# Reshaping a minibinder against a bacterial DUF411 protein

The target was a bacterial DUF411 domain-containing protein: MNTDRRRMLLLVAAALLAPTAARAATRPLVTVYKDPSCACCGAWADHIAKAGFSMTIVEEPRMNAIKVRFGIPSALWSCHTAEVENYLLEGHVPATALIRLLAARPSVRGIAVAGMPVGSPGMDVAGMEPETYDVMAFGSATPSLFMRFRSASPIPN

The starting design was a 63-residue minibinder: MSEKERKVLIALLYIIFKINQKLYAELRKEDEDKDENENLDKFEAYFKLQGIIYALVEKIEAQ

Backbone model:
């Protein structure tokens, strides 16, 4: 077997492996709607990307209209809104909560962190103590507790 | 900007940030017992302001 045939076989093998690598990169896309000036929204997107999700940013100057259109309860509103598959994420939702959501796939519209709690992902403020905050599930009934956090770490409910 | 000036500016921005957090919490309490949320424009303004303060602190610290 000459060198040219051996190189041809290696190229064919590499081509057959390329589609497998592309399929392994089919993690869910997270689309983020944010005000153009929101730096903490970008920091949140970086946190989710570090957990292995693909991210797309859509800058939206009228965030209230997005939240009304998606039907997000106003008590749960935050600075940004995201979509992942058929779920909504409102605010600084930790990657751990997103991973649990996608593993369990409950019959809800989404999960939310209301406001902008200090220490939630993308809200690290030097010199301020992290808050304890709730991730709430919404869209099937009265919003209910999904997970509780301090910083990016889950804590017992 | 000197290190002392940077520290003072960041401390002032954090004071504003904390005042805004307290006002937001009070406005949220105000809406808890109502059929309609009356403060939605104030919540949007709060989110924008906190985002701007965060961006300013980040920029100052990167110097």
């Amino acid at each position: 077997m000459n060198t040219d045939r051996r190189r041809m076989l290696l190229l064919v093998a590499a081509a057959l492996l390329a589609p497998t690598a592309a399929r392994a990169a089919t993690r869910p896309l997270v689309t983020v709607y944010k005000d153009p000036s929101c730096a903490c929204c970008g920091a949140w997107a970086d946190h989710i990307a570090k957990a292995g999700f693909s991210m797309t940013i859509v800058e939206e100057p009228r965030m209230n209209a997005i939240k009304v259109r998606f039907g997000i309860p106003s008590a749960l509103w935050s600075c940004h809104t995201a979509e992942v598959e058929n779920y909504l994420l409102e605010g600084h939702v930790p990657a751990t909560a997103l991973i649990r959501l996608l593993a369990a796939r409950p019959s809800v519209r989404g999960i939310a962190v209301a406001g902008m709690p200090v220490g939630s992902p993308g809200m690290d403020v030097a010199g301020m103590e992290p808050e304890t905050y709730d991730v709430m599930a919404f869209g099937s009934a009265t919003p209910s507790l999904f997970m509780r956090f301090r910083s990016a770490s889950p804590i017992p409910n | 900007m000197s290190e002392k000036e940077r520290k003072v500016l960041i401390a002032l921005l954090y004071i504003i940030f904390k005042i805004n957090q307290k006002l937001y919490a009070e406005l949220r309490k105000e809406d808890e017992d109502k059929d309609e949320n009356e403060n939605l424009d104030k919540f949007e303004a709060y989110f924008k302001l906190q985002g701007i303060i965060y961006a300013l602190v980040e920029k100052i610290e990167a110097q």

The binder laid two helices across a site made largely of loops. Helix 1 ran from the target's Val125, Ala126 and Met128 toward its Ser74 and Ala75. Helix 2 crossed the target's Asn64, Trp77, Cys79, Met116 and Met123. All structures and binding outcomes here were predicted by computation, and none was measured.

Each variant was compared with the reference, meaning the best design up to that point. Residues belong to the binder unless identified as the target's.

## 1. Position 58

Lysine in place of Glu58 was predicted to be tolerated, with no real gain. The glutamate, on helix 2, had no steady partner, whereas lysine hydrogen-bonded to the backbone of target Asp124. An added bond did not make a better design, and the starting sequence remained the reference.

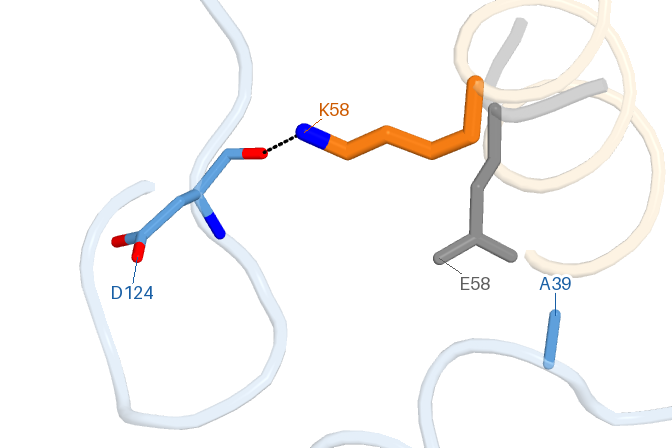
Lysine (new, orange) in place of Glu58 (old, gray), with target Ala39 and Asp124 (blue). Here and below, any dashes link polar atoms that lie close in one sampled model; the text counts only contacts that most of the models share.

## 2. Position 37

Glutamate in place of Asn37 was expected to hurt and was dropped. This loop residue lost its hydrogen bond to target Ser74, and Phe43 settled against target Ser74 and Trp77. The missing bond may have mattered in this setting, although packing also changed along helix 2.

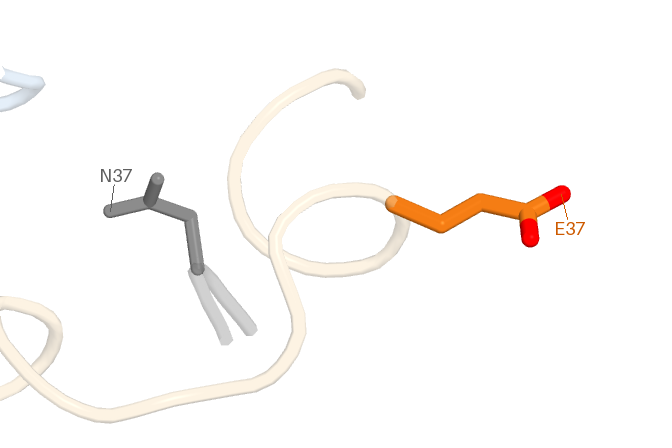
Glutamate in place of Asn37, with the old binder overlaid on the new pose.

## 3. Positions 28, 46 and 48

Tyrosine in place of Arg28, phenylalanine in place of Tyr46 and glutamate in place of Lys48 were predicted to be severely damaging. The variant could not be placed reliably on the target. In the reference, Arg28 bonded to the backbone of target Ser74, Tyr46 only grazed target Met116, and Lys48 formed a salt bridge with target Asp35. Glutamate might repel that aspartate, but its effect was not isolated.

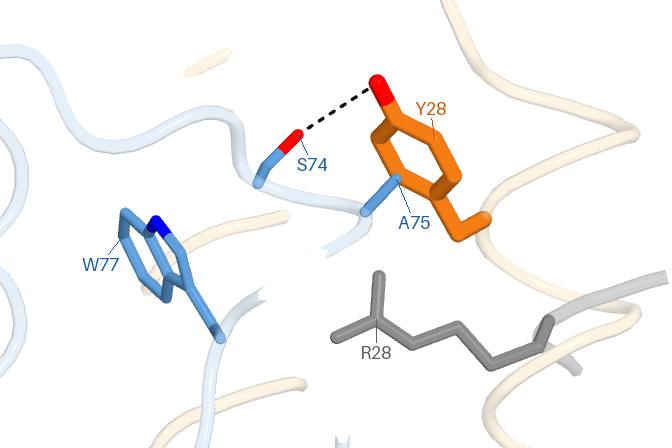
Tyrosine in place of Arg28, with target Ser74, Ala75 and Trp77.

## 4. Positions 18, 51 and 58

A variant with methionine in place of Lys18, lysine in place of Gly51 and alanine in place of Glu58 ranked lower. Lys51 gained a salt bridge to target Asp35, and position 58 still had no steady partner. On helix 1, however, position 18 left target Met128, and Tyr14 lost target Val125 and Ala126. A long side chain where glycine had sat close to the target may have disturbed the fit.

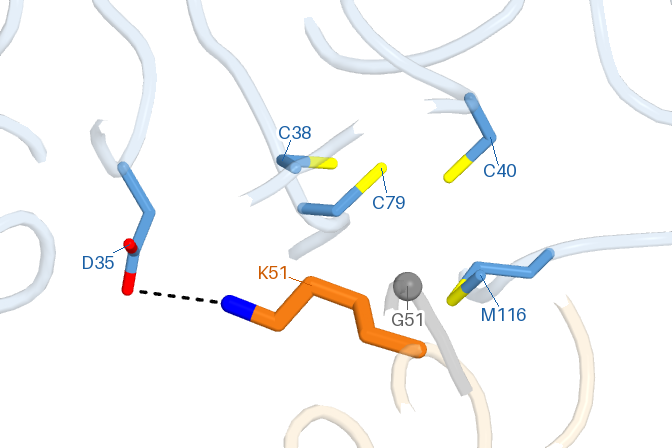
Lysine in place of Gly51, with target Asp35, Cys38, Cys40, Cys79 and Met116.

## 5. Positions 28, 37 and 47

Methionine in place of Arg28, glutamine in place of Asn37 and asparagine in place of Phe47 were computed to be unfavorable. The phenyl ring had rested against target Trp77, Ser78, Cys79 and Met116, of which asparagine reached only Cys79. Positions 28 and 37 lost their hydrogen bonds to target Ser74, and the binder shifted. Losing both hydrophobic bulk and polar anchoring plausibly loosened its seating.

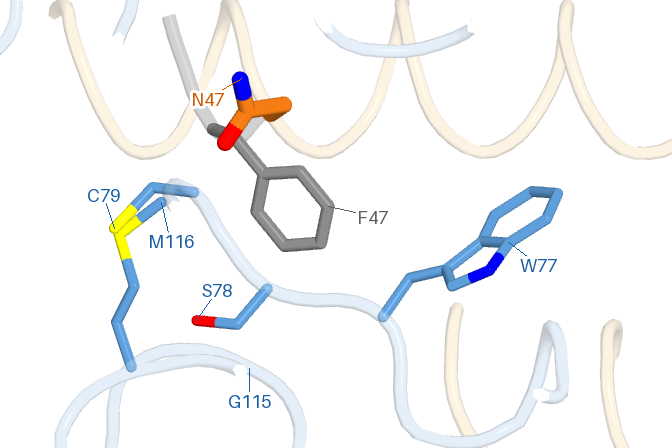
Asparagine in place of Phe47, with target Trp77, Ser78, Cys79 and Met116.

## 6. Positions 44 and 54

Methionine in place of Glu44 and valine in place of Tyr54 were predicted to boost binding, and this variant became the reference. Glu44 had hydrogen-bonded to target Asn64. Methionine instead lay against target Met63, Lys67 and Trp77, while Asp41 took over the bond. Valine kept tyrosine's packing with target Met123 and Val125 but gave up target Ala39, Cys40 and Gly122. A flexible, nonpolar side chain seemed well suited to position 44, though either substitution could have contributed.

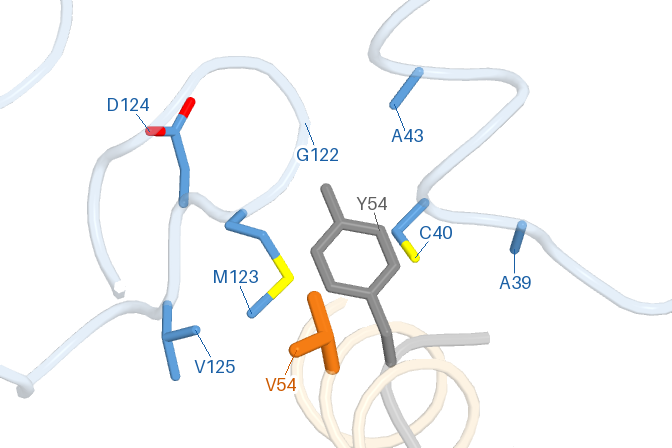
Valine in place of Tyr54, with target Ala39, Cys40, Gly122, Met123 and Val125.

## 7. Positions 40 and 44

With glutamate in place of both Leu40 and Met44, the design ranked lower. Glu40 still leaned on target Trp77 and added a backbone hydrogen bond with target Asn64. Glu44 returned to that same asparagine, abandoning methionine's broader packing. The result suggested that the surface around target Trp77 favored nonpolar contact over a pair of acids.

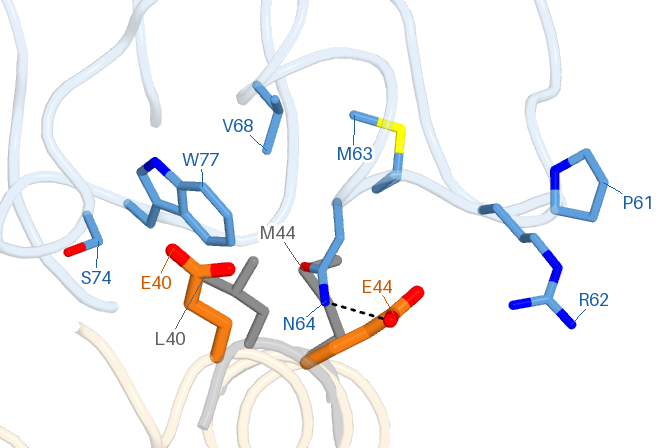
Glutamate in place of Met44 and Leu40, with target Met63, Asn64 and Trp77.

## 8. Positions 40, 47 and 54

Tyrosine in place of Leu40, histidine in place of Phe47 and asparagine in place of Val54 were expected to hurt badly. No dependable complex emerged. The original residues formed a hydrophobic stripe along helix 2, reaching from target Trp77 past Met116 to Met123 and Val125. Making that stripe more polar probably removed much of the benefit of burying it.

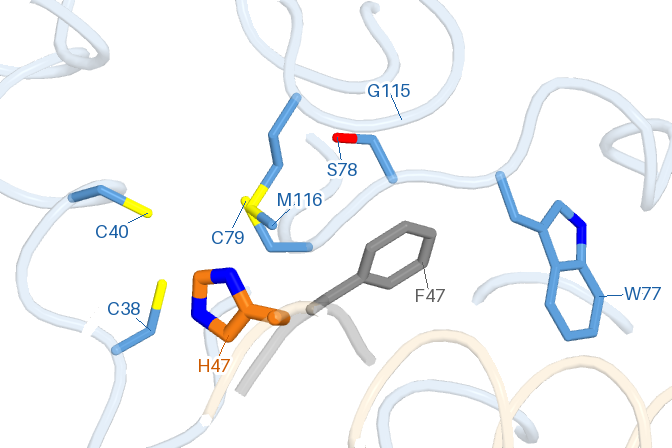
Histidine in place of Phe47, with target Trp77, Cys79 and Met116.

## 9. Position 14

Glutamine in place of Tyr14 was predicted to be advantageous and was carried forward. It preserved the hydrogen bond to the backbone of target Ala126 while shedding the ring's packing against target Val125 and Met128. Phe17 now reached that valine, and Lys48 lost its salt bridge. The gain belonged to this lone substitution, perhaps because a slimmer side chain let helix 1 settle better against the target loop.

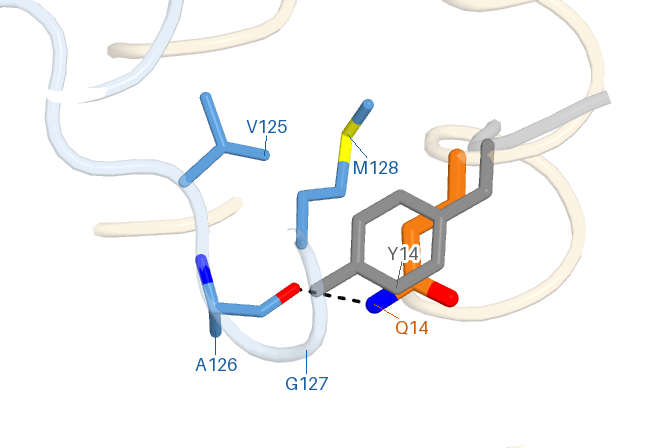
Glutamine in place of Tyr14, with target Val125 through Met128.

## 10. Positions 21, 28 and 47

Leucine in place of Gln21, valine in place of Arg28 and glycine in place of Phe47 were predicted to diminish binding sharply. The binder's placement became uncertain. Gln21 had only brushed the target in the reference, but Arg28 had held target Ser74 and Ala75, and Phe47 had spanned the target's Trp77 and Met116 loops. Glycine probably left a cavity there, and it also tends to destabilize helices.

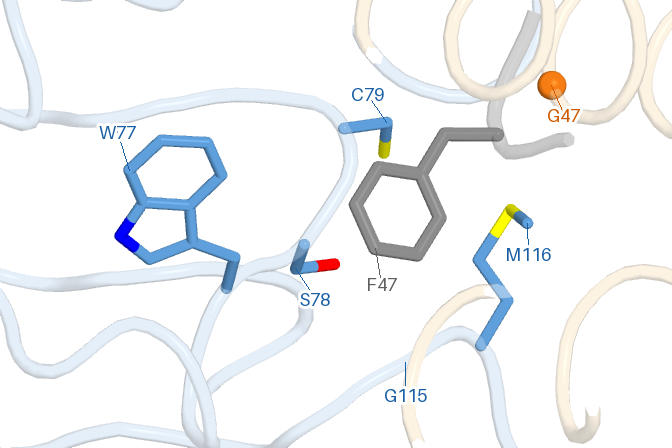
Glycine in place of Phe47, with target Trp77, Cys79, Gly115 and Met116.

## 11. Position 17

Leucine in place of Phe17 was computed to be about neutral, so the reference stood. Leucine retained target Val125 and Met128 but fell short of target Val118 and Met123. The aromatic ring thus appeared dispensable when a smaller hydrophobic group took its place.

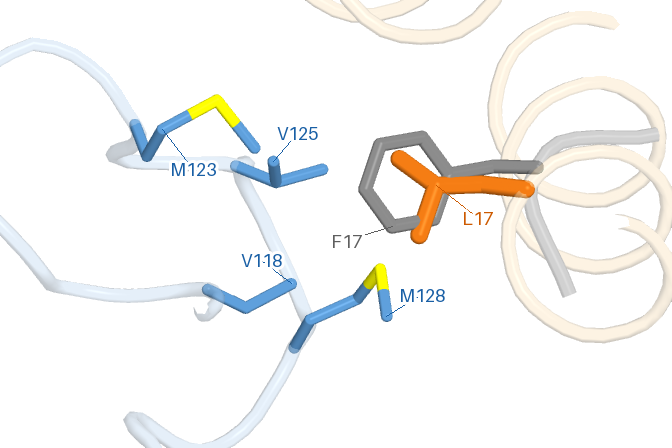
Leucine in place of Phe17, with target Val118, Met123, Val125 and Met128.

## 12. Positions 28 and 37

Lysine in place of Arg28 with glutamate in place of Asn37 ranked about level with the reference and was not adopted. Lysine bonded to the backbone of target Ala75 rather than Ser74, suggesting that either long, basic donor could serve. Glu37 again lost target Ser74. The contacts did not explain why it carried no net cost here, unlike in variant 2.

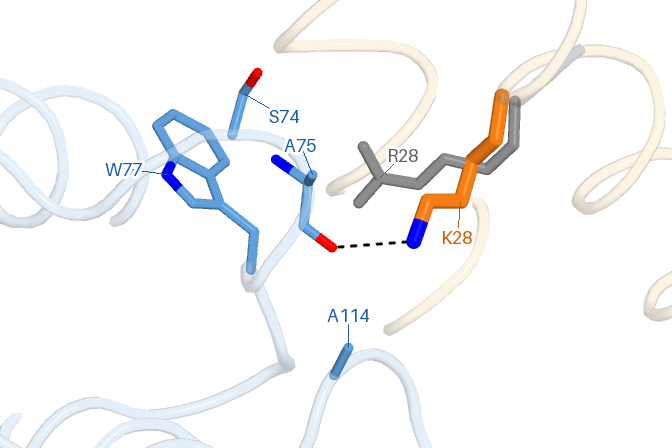
Lysine in place of Arg28, with target Ser74, Ala75, Trp77 and Ala114.

## 13. Positions 28 and 57

Glutamate in place of Arg28 and alanine in place of Val57 were computed to be strongly unfavorable. Position 28 let go of target Ser74 and Ala75, and position 57 of target Ala126. Unlike arginine or lysine, glutamate cannot donate a side-chain hydrogen bond to a backbone carbonyl. That offered a likely explanation, although the lost valine packing may have shared the blame.

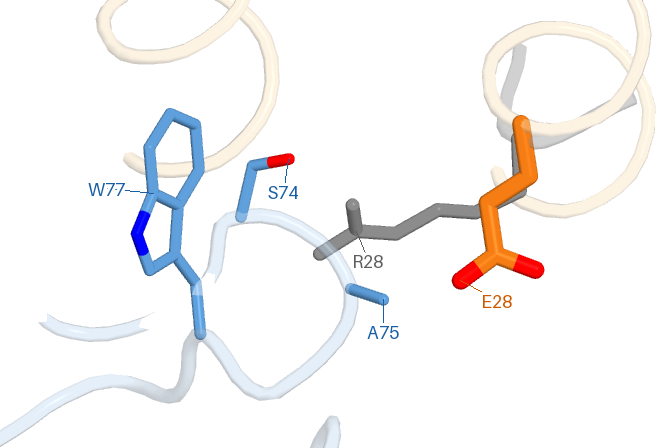
Glutamate in place of Arg28, with target Ser74, Ala75 and Trp77.

## 14. Positions 14, 44 and 61

Tyrosine in place of Gln14, aspartate in place of Met44 and phenylalanine in place of Glu61 were expected to hurt. Positions 14 and 61 both stayed in touch with target Ala126, and tyrosine added packing with target Gly127 and Met128. The short, charged aspartate lost target Met63, Lys67 and Trp77, scarcely reaching target Asn64. That loss and the reversal of variant 9 were both plausible causes.

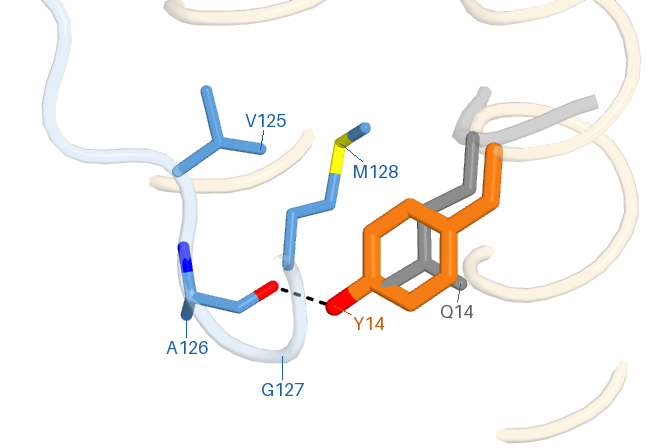
Tyrosine in place of Gln14, with target Val125 through Met128.

## 15. Positions 17, 40 and 50

Leucine in place of Phe17, glutamine in place of Leu40 and serine in place of Gln50 were expected to help, and all three entered the reference. Leu17 kept target Val125 and Met128, Gln40 kept target Trp77, and Ser50 kept target Met116. The new contacts lay elsewhere: Gln21 and Tyr24 hydrogen-bonded to the backbones of target Met116 and Gly115, respectively. Smaller side chains at 17 and 50 may have let that loop approach, though Leu17 alone had been neutral.

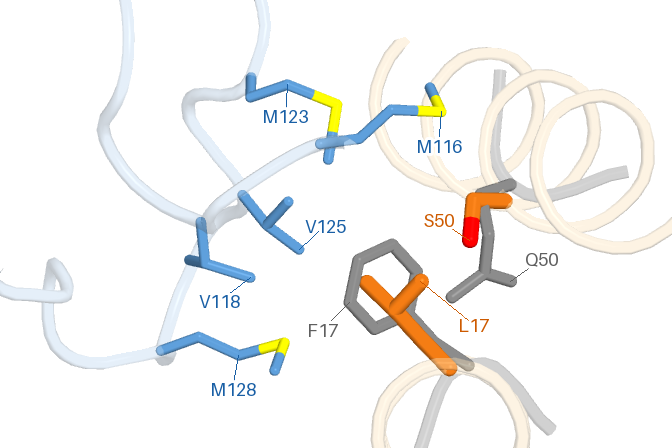
Leucine in place of Phe17 and serine in place of Gln50, with target Met116, Val125 and Met128.

## 16. Position 21

Glutamate in place of Gln21 was predicted to be highly damaging, leaving no trustworthy bound structure. Glutamine had bonded to the backbone of target Met116. Glutamate has nearly the same shape but exchanges the amide's donor for a negative charge. It probably could not keep the bond, and nearby target Glu131 may have repelled it.

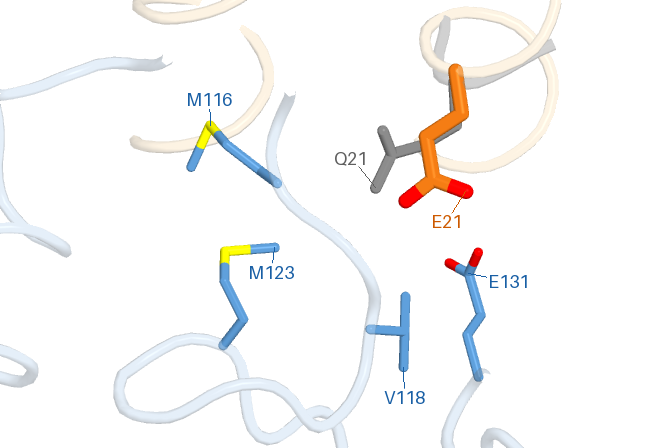
Glutamate in place of Gln21, with target Met116, Val118, Met123 and Glu131.

## 17. Positions 43, 48 and 50

Histidine in place of Phe43, tyrosine in place of Lys48 and leucine in place of Ser50 together ranked far lower. Each found a partner: position 43 moved from target Ser74 to Trp77, Tyr48 bonded to target Asp35, and Leu50 added target Met123. Meanwhile, Tyr24 lost target Gly115 and Met44 lost target Trp77. The added bulk may have displaced more valuable contacts than it created.

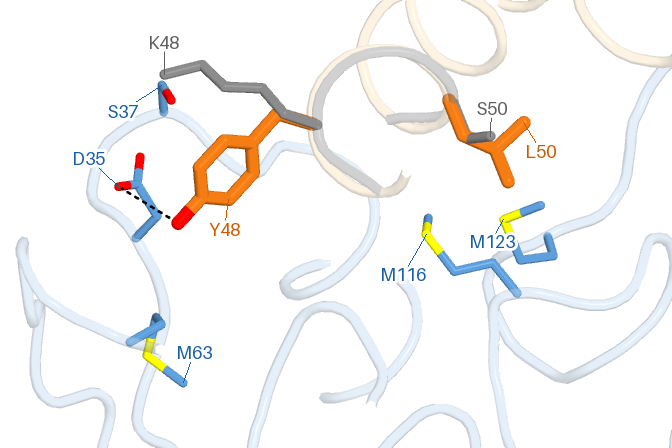
Tyrosine in place of Lys48 and leucine in place of Ser50, with target Asp35, Ser37, Met116 and Met123.

## The final design and the target's preferences

Variant 15 was the best overall: MSEKERKVLIALLQIILKINQKLYAELRKEDEDKDENENQDKFMAYFKLSGIIVALVEKIEAQ

It carried Gln14, Leu17, Gln40, Met44, Ser50 and Val54, accumulated from variants 6, 9 and 15. It ranked far higher than the starting design, and its interface was predicted with confidence.

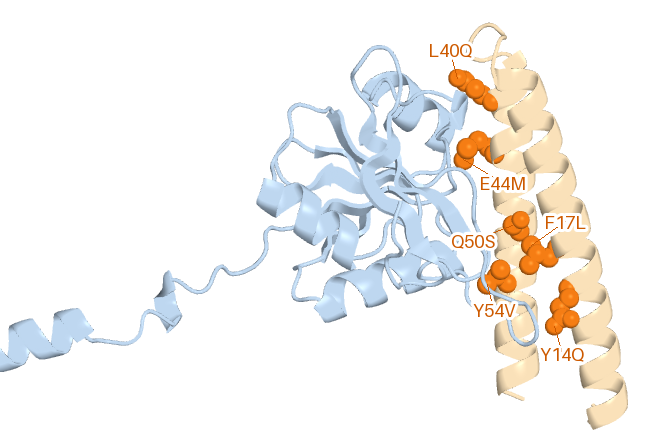
The final complex, with the target pale blue, the binder pale orange and the substituted side chains as orange spheres.

The predictions favored a hydrophobic center on helix 2, with Phe47 between the target's Trp77 and Met116 loops and Met44 against target Met63, Lys67 and Trp77. Every variant that replaced Phe47 or exchanged Met44 for an acid ranked lower, though always alongside other substitutions.

On helix 1, they favored side chains that hydrogen-bond to the target's loop backbones: Gln14 to target Ala126, Gln21 to target Met116, Tyr24 to target Gly115, and arginine or lysine at 28 to target Ser74 or Ala75. Modest nonpolar residues at 17, 54 and 57 covered target Met123, Val125 and Met128, while a small serine sufficed at 50.

The predictions argued most directly against glutamate at 21, and also against an acid at 28. They gave reason to be wary of added bulk at 48, 50 and 51, where new local contacts came with losses elsewhere in the interface.